User: The target is a plant autophagy-related protein from Pentapetalae, with this sequence: MAKSSFKLEHPLERRLAESARIREKYPDRIPVIVEKAEKTDVPDIDKKKYLVPADLSVGQFVYVVRKRIKLSAEKAIFVFVKNTLPPTGALMSAIYEENKDEDGFLYMTYSGENTFGWSF

The starting design is a 65-residue minibinder: QDEDEEEVEDGGSRWVVVPKFPPLRDVVRYAMAGDPESADMLAVFAQYDPELVRRARREVLREQQ

The two are predicted to dock like this:
């Protein structure tokens, strides 16, 4: 299983401390780590760390990611949580509460393919 | 004052601060008035949740009668 590069770069104790601090300072926002899936041809994202309004929808956040990576108009992206596409109408706060990591961050992965996490 | 007001620093780390979006109803209204960025937003939203966009469009049209 591929692991998040953010988790590889930062030990759990640091990640826990950072998420707790940022949640206290910005209580109306969700701390999200965004990373690119392996083996996809979509552009890299320039920043991994996002403070996302709790009332933002998943679909609105996907729009933010598209603009950040400057994706070609003909390409789609898919944003996954735990290898599953979340409902686009769901609030980011709801996704966070159900899917937050033990370190307090929500991890999301983007791909140009909708087959992330699918097995044959 | 930095020009990059969409980022904050905390503990030596930088975070992208995602702006709050206007209500979908307002995005629809702006797109109908000709705002190209709002139209682009609606196109993306419709790919993922066309019923939500359809409902919002109906509400705005009712308000404009």
């Amino acid at each position: 299983m591929a692991k998040s590069s953010f988790k590889l770069e930062h030990p759990l104790e640091r990640r826990l401390a950072e998420s707790a601090r940022i949640r206290e300072k910005y209580p109306d926002r969700i701390p999200v780590i965004v990373e690119k899936a392996e083996k996809t041809d979509v552009p890299d994202i320039d920043k991994k760390k996002y403070l996302v309004p709790a009332d933002l929808s998943v679909g609105q956040f996907v729009y933010v990611v598209r603009k950040r990576i400057k994706l070609s108009a003909e390409k789609a992206i898919f944003v996954f949580v735990k290898n599953t596409l979340p409902p686009t109408g769901a609030l980011m706060s709801a996704i966070y509460e159900e899917n937050k990591d033990e370190d307090g961050f929500l991890y999301m992965t983007y791909s140009g393919e909708n087959t992330f996490g699918w097995s044959f | 004052q930095d020009e990059d007001e969409e980022e904050v620093e905390d503990g030596g780390s930088r975070w992208v601060v995602v702006p709050k979006f206007p209500p979908l109803r307002d995005v629809v209204r702006y797109a109908m008035a000709g705002d190209p960025e709002s139209a682009d937003m609606l196109a993306v939203f419709a790919q993922y949740d066309p019923e939500l966009v359809r409902r919002a469009r109906r509400e705005v049209l009712r308000e404009q009668q």

How does it sit on the target?

Advisor: All structures and binding outcomes here are computed rather than measured. A stretch of the binder pairs its backbone with target Lys49 and Leu51. Along it, Trp15 nestles among target Ile22, Pro31, Leu51 and Phe105, and Val18 among target Tyr50, Val52, Pro53 and Val64. Binder Phe21 follows in a loop, and the second helix lays Met41, Val44, Phe45 and Tyr48 around target Gln60, Val62 and Tyr63.

User: Is mutating the binder's Trp15 to Gln, Met41 to Gly and Tyr48 to Phe neutral for binding?

Advisor: No, it is predicted to be highly detrimental. No reliable pose emerges, so the new contacts are unknown. Gln probably cannot fill the hydrophobic site of Trp15, Gly has no side chain for target Tyr63, and Phe lacks the hydroxyl that bonded to the backbone of target Ile77. Any could contribute, and the start remains the current lead.

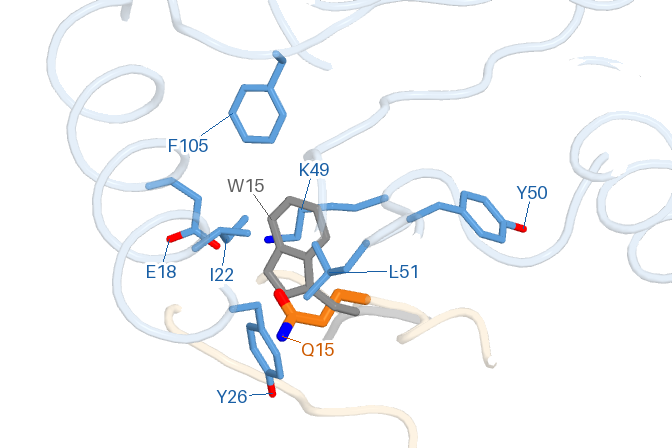
Trp15 to Gln, with the old side chain gray, the new one orange, and target residues including Ile22, Leu51 and Phe105 blue. Throughout, dashed lines are the polar contacts of just the one model drawn; the discussion ignores those that don't recur across predictions.

User: Could Ser13 to Val, Tyr48 to His and Asp49 to Asn cost the binder some grip?

Advisor: Yes, the predicted grip loosens, and the binder's placement becomes uncertain. Val cannot reproduce the hydrogen bonds from Ser13 to target Glu18 and Lys49, and His may fit target Val62 and Thr88 poorly. Asp49 had little contact to lose, but the trial separates none of these effects.

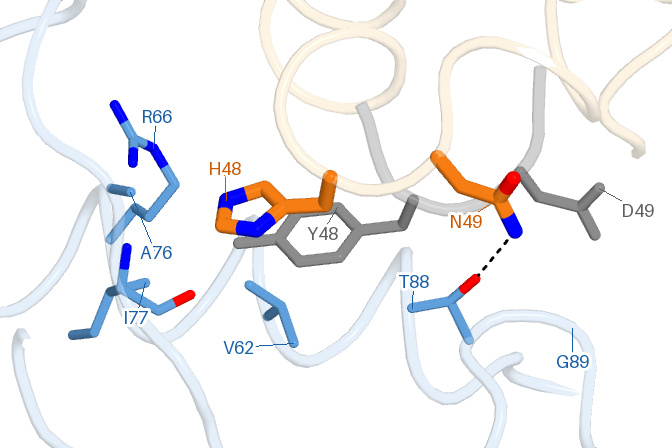
Tyr48 to His and Asp49 to Asn, near target Val62, Ile77 and Thr88.

User: How do Asp10 to His, Val17 to Tyr and Asp40 to Glu alter recognition of the target?

Advisor: Predicted recognition is essentially unchanged. His10 gives up salt bridges to target Arg21 and Lys25, while Tyr17 gains a hydrogen bond to target Arg29 and Glu40 a salt bridge to target Lys67. Gains and losses may cancel.

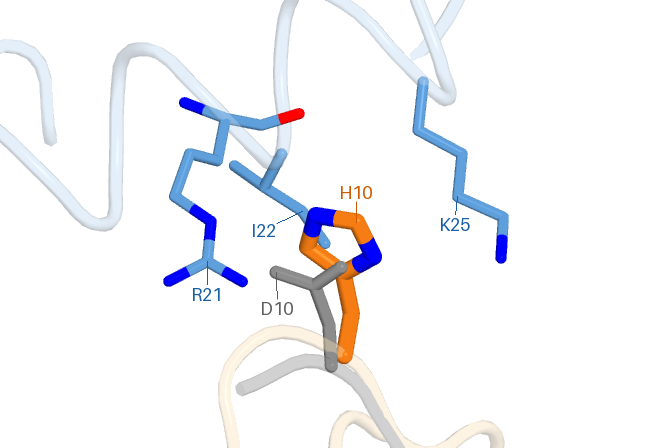
Asp10 to His, beside target Arg21, Ile22 and Lys25.

User: Would Glu9 to Tyr, Val18 to Trp and Pro19 to Ile strengthen the grip?

Advisor: No, the modelled grip weakens sharply, with no dependable pose. Glu9 and Pro19 only grazed the target, whereas Val18 sat in a hydrophobic pocket and paired its backbone with target Leu51. Trp may be too bulky there, though it is not tested alone.

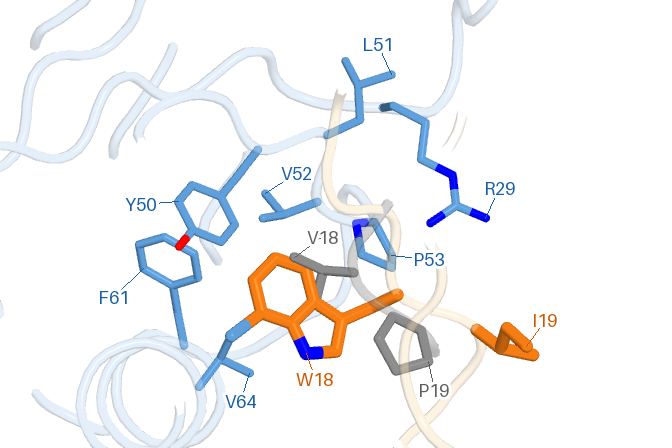
Val18 to Trp and Pro19 to Ile, near target Tyr50, Pro53 and Val64.

User: Are Glu6 to Asp, Val16 to Leu and Glu37 to Asp neutral together?

Advisor: Yes, they are predicted to be about neutral. Leu16 keeps the strand pairing and its contact with target Tyr50, but leaves target Lys47 and Arg68. Binder Glu7 also loses its salt bridge to that arginine. The shortened acidic residues have little or no contact either way.

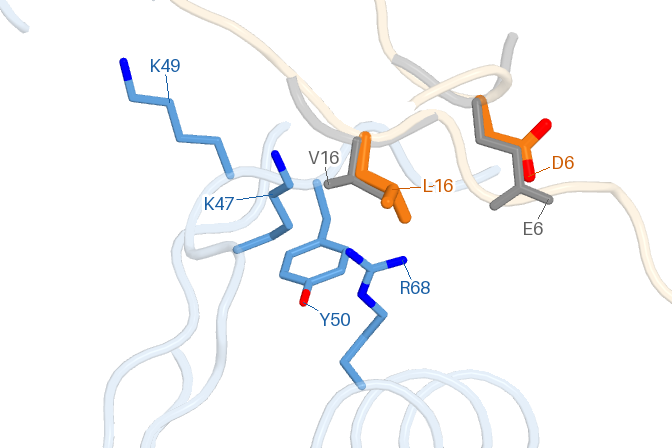
Val16 to Leu and Glu6 to Asp, with target Lys47, Tyr50 and Arg68.

User: Could Lys20 to Asp loosen the binder's hold?

Advisor: No, the computed hold stays much as before. Both loop residues rest on target Pro53. Asp brings a like charge near target Asp55, apparently at little cost.

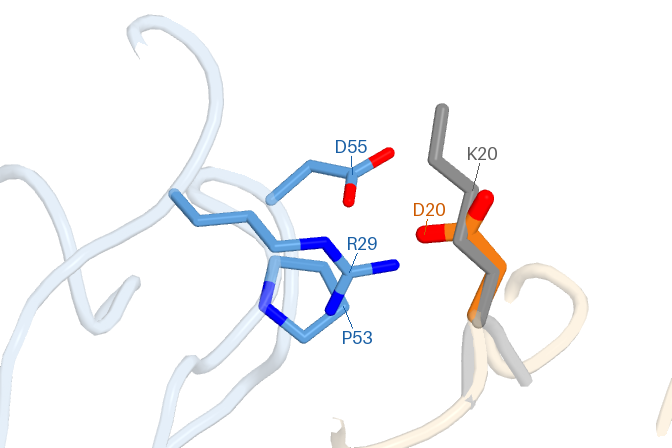
Lys20 to Asp, beside target Arg29, Pro53 and Asp55.

User: What does Tyr48 to Leu do to recognition?

Advisor: Predicted recognition improves greatly, and this becomes the current lead. Leu gives up the hydrogen bond to target Ile77, keeps target Val62 and Thr88, and reaches target Phe78. Binder Met41, Val44 and Phe45 gain contacts with target Gln60, Val62 and Thr88, respectively. The smaller hydrophobic side chain seems to let the whole helix settle more snugly.

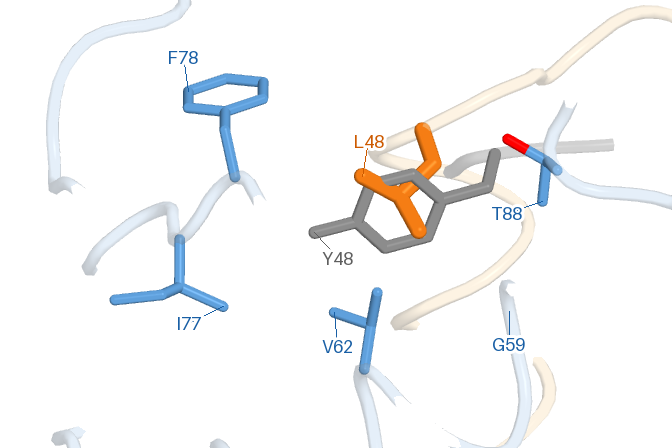
Tyr48 to Leu, among target Val62, Ile77, Phe78 and Thr88.

User: Would Arg14 to His tighten the grip?

Advisor: No, predicted binding stays roughly where it was. In the current lead this strand residue merely brushes target Lys49, and His is similarly peripheral.

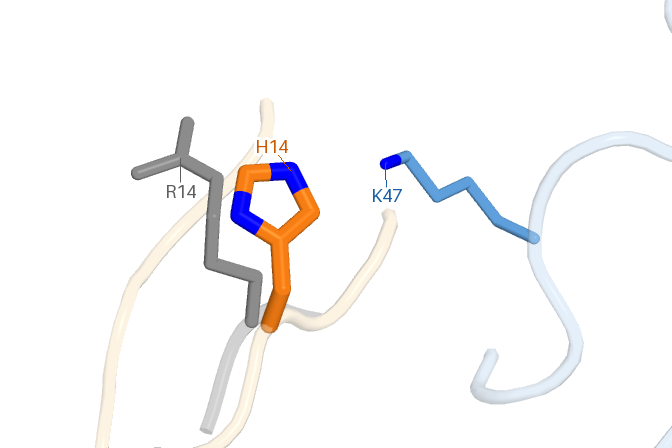
Arg14 to His, near target Lys47.

User: Is Leu52 to Gln a neutral mutation?

Advisor: No, it is strongly detrimental in the prediction. Leu52, in the third helix, lay against target Thr88, while Gln only skims target Gly89. The second-helix contacts gained by Met41, Val44 and Phe45 vanish, despite small gains elsewhere. This suggests that a hydrophobic residue at 52 helps seat the neighbouring helix.

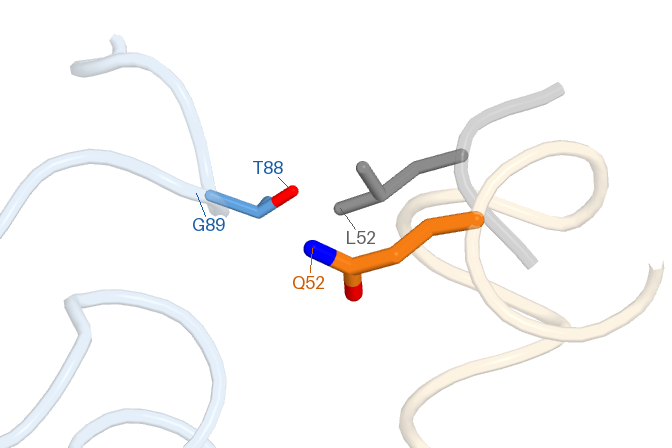
Leu52 to Gln, beside target Thr88 and Gly89.

User: Could Phe21 to Tyr, Glu37 to Asp and Phe45 to Pro cost some grip?

Advisor: Yes, the expected grip loosens severely, and no trustworthy pose remains. Phe21 touched target Leu56 and Tyr63, Glu37 hydrogen-bonded to that tyrosine, and Phe45 covered target Gly59, Gln60 and Thr88. Proline is a plausible cause, since it removes the aromatic ring and tends to disrupt helices, but it is not isolated.

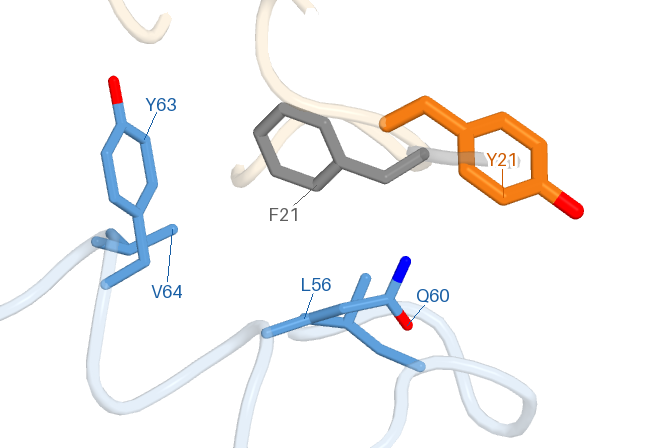
Phe21 to Tyr, near target Leu56, Gln60, Tyr63 and Val64.

User: How does Ser13 to Asp affect recognition?

Advisor: Modelled recognition is about the same. This strand position trades hydrogen bonds to target Glu18 and Lys49 for a salt bridge with the lysine. Repulsion from the glutamate may offset that attraction.

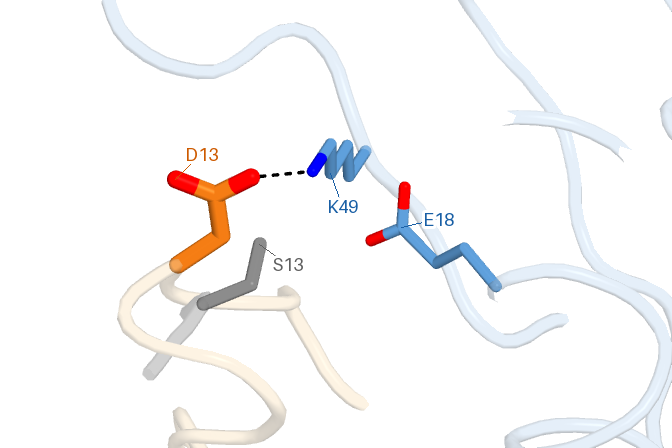
Ser13 to Asp, beside target Glu18 and Lys49.

User: Would Glu3 to Arg, Asp4 to Leu and Phe45 to Tyr strengthen binding?

Advisor: No, they weaken predicted binding. Positions 3 and 4 have no lasting target contact before or after. Tyr45 keeps the packing of Phe and adds a hydrogen bond to target Ser57, so the contacts do not explain the decline.

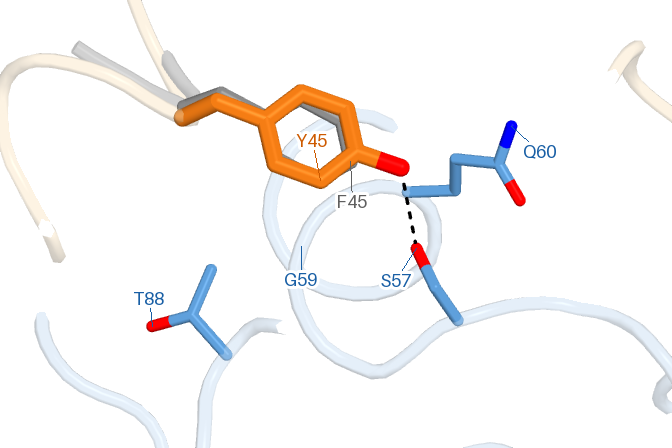
Phe45 to Tyr, near target Ser57, Gly59, Gln60 and Thr88.

User: Is the combination of Asp2 to Pro, Gly11 to Glu and Phe21 to Tyr neutral?

Advisor: No, it is predicted to be beneficial, and all three join Leu48 in the current lead. Pro2 makes no stable contact, while Glu11 rests against target Arg21, which Gly hardly reached. Tyr21 keeps target Leu56 and Tyr63 but leaves target Gln60 and Val64. No single mutation can take the credit, though Tyr21 is evidently tolerated in this setting.

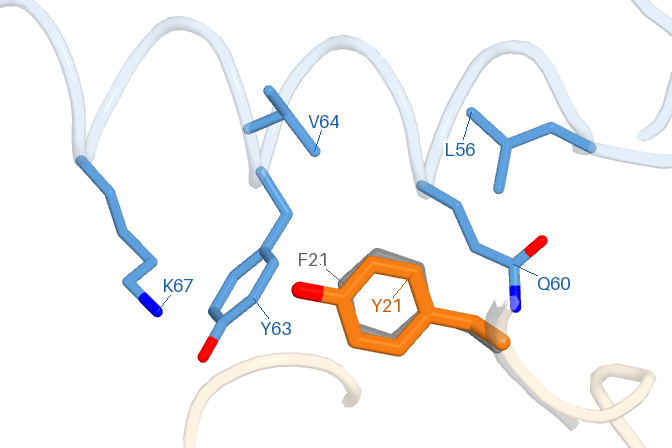
Phe21 to Tyr, with target Leu56, Tyr63 and Lys67.

User: Could Val8 to Phe, Tyr21 to Ile and Phe45 to Met reduce the grip?

Advisor: Yes, the computed grip loosens. Phe8 adds contacts with target Ile22 and Leu51, but Ile21 swaps target Tyr63 for Gln60, Met45 loses target Thr88, and binder Val44 parts from target Val62. Losing the rings at 21 and 45 may outweigh the gain at 8.

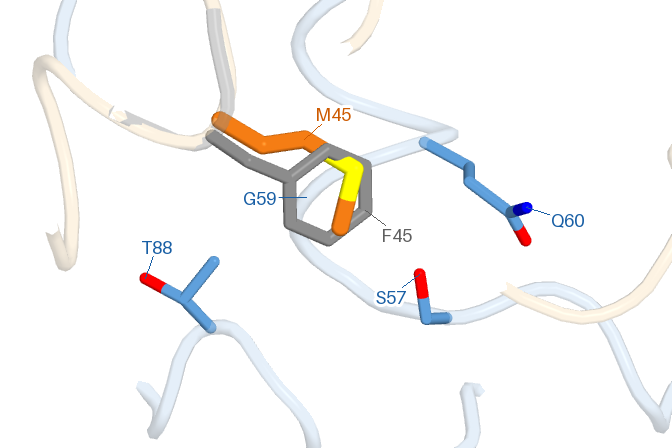
Phe45 to Met, near target Gly59, Gln60 and Thr88.

User: How does Gln47 to Met change recognition?

Advisor: Recognition is predicted to stay about level. Either side chain leans from the second helix onto target Ala76, so extra hydrophobicity seems to offer little here.

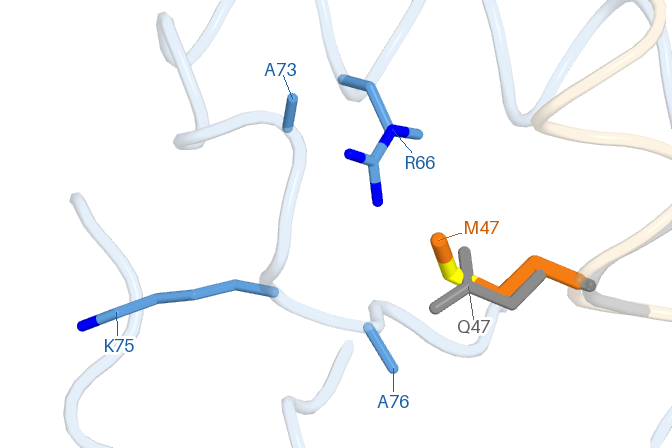
Gln47 to Met, near target Arg66, Lys75 and Ala76.

User: Would Lys20 to Asn give a firmer hold?

Advisor: No, modelled binding hardly moves. Asn retains the contact with target Pro53. Positive, negative and neutral residues fare alike at 20, suggesting that its charge matters little.

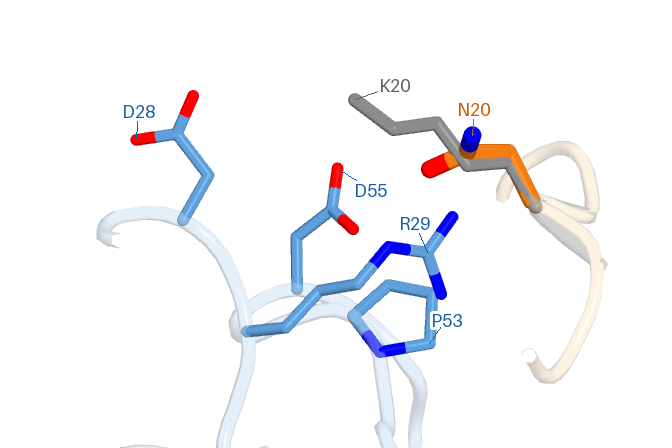
Lys20 to Asn, beside target Arg29, Pro53 and Asp55.

User: Is Tyr21 to Val neutral as far as binding goes?

Advisor: No, the predicted loss is large. Val keeps target Leu56 and touches target Gln60 but loses target Tyr63, while binder Met41 slips off target Gln60. As with Ile, a small branched side chain seems unable to replace a ring against the target's tyrosine.

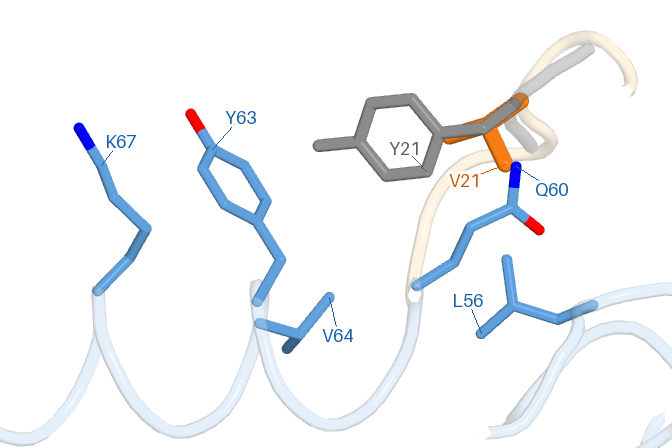
Tyr21 to Val, near target Leu56, Gln60 and Tyr63.

User: Could Tyr21 to Trp, Val44 to Ala and Leu52 to Glu cost the binder some hold?

Advisor: Yes, the predicted hold loosens greatly. Trp21 keeps the contacts of Tyr and adds target Gln60 and Val64. However, Ala44 loses target Val62 and Arg66, and both Glu52 and binder Phe45 lose target Thr88. The resemblance to Leu52 to Gln points toward poorer helix seating, so Trp itself cannot be judged.

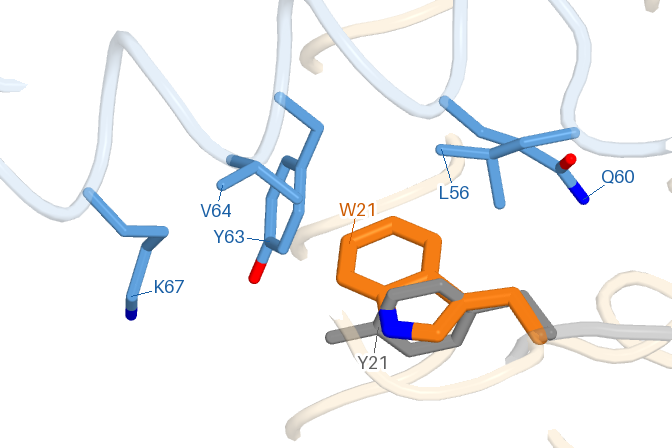
Tyr21 to Trp, among target Leu56, Gln60, Tyr63 and Val64.

User: Which design comes out best overall?

Advisor: It carries Asp2 to Pro, Gly11 to Glu, Phe21 to Tyr and Tyr48 to Leu. It is predicted to bind far better than the start, with a confidently modelled interface. Its sequence is: QPEDEEEVEDEGSRWVVVPKYPPLRDVVRYAMAGDPESADMLAVFAQLDPELVRRARREVLREQQ

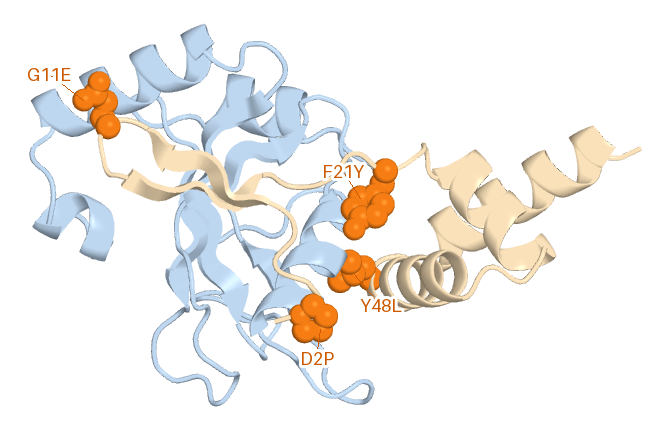
The final complex, with the target pale blue, the binder pale orange and the side chains that differ from the start as orange spheres.

User: What does this target want from a binder?

Advisor: The predictions favor a backbone paired with target Lys49 and Leu51, carrying a large aromatic at binder position 15 and a compact hydrophobic residue at 18, although those anchors are only altered alongside other mutations.

Single mutations give the clearest evidence. They favor Leu over Tyr at 48 against target Val62 and Thr88, Leu over Gln at 52 beside that threonine, and aromatic Tyr over Val at 21 against target Tyr63. Combined trials also support keeping Met41, Val44 and Phe45 on the helix face. Binder positions 13, 14, 16, 20 and 47 tolerate some variation.

The predictions argue against polar or charged residues at 52, small branched ones at 21 and, less certainly, bulk at 18 or Gly and Pro within the contacting helix. Overall, they favor well-fitted hydrophobic packing over added hydrogen bonds or salt bridges.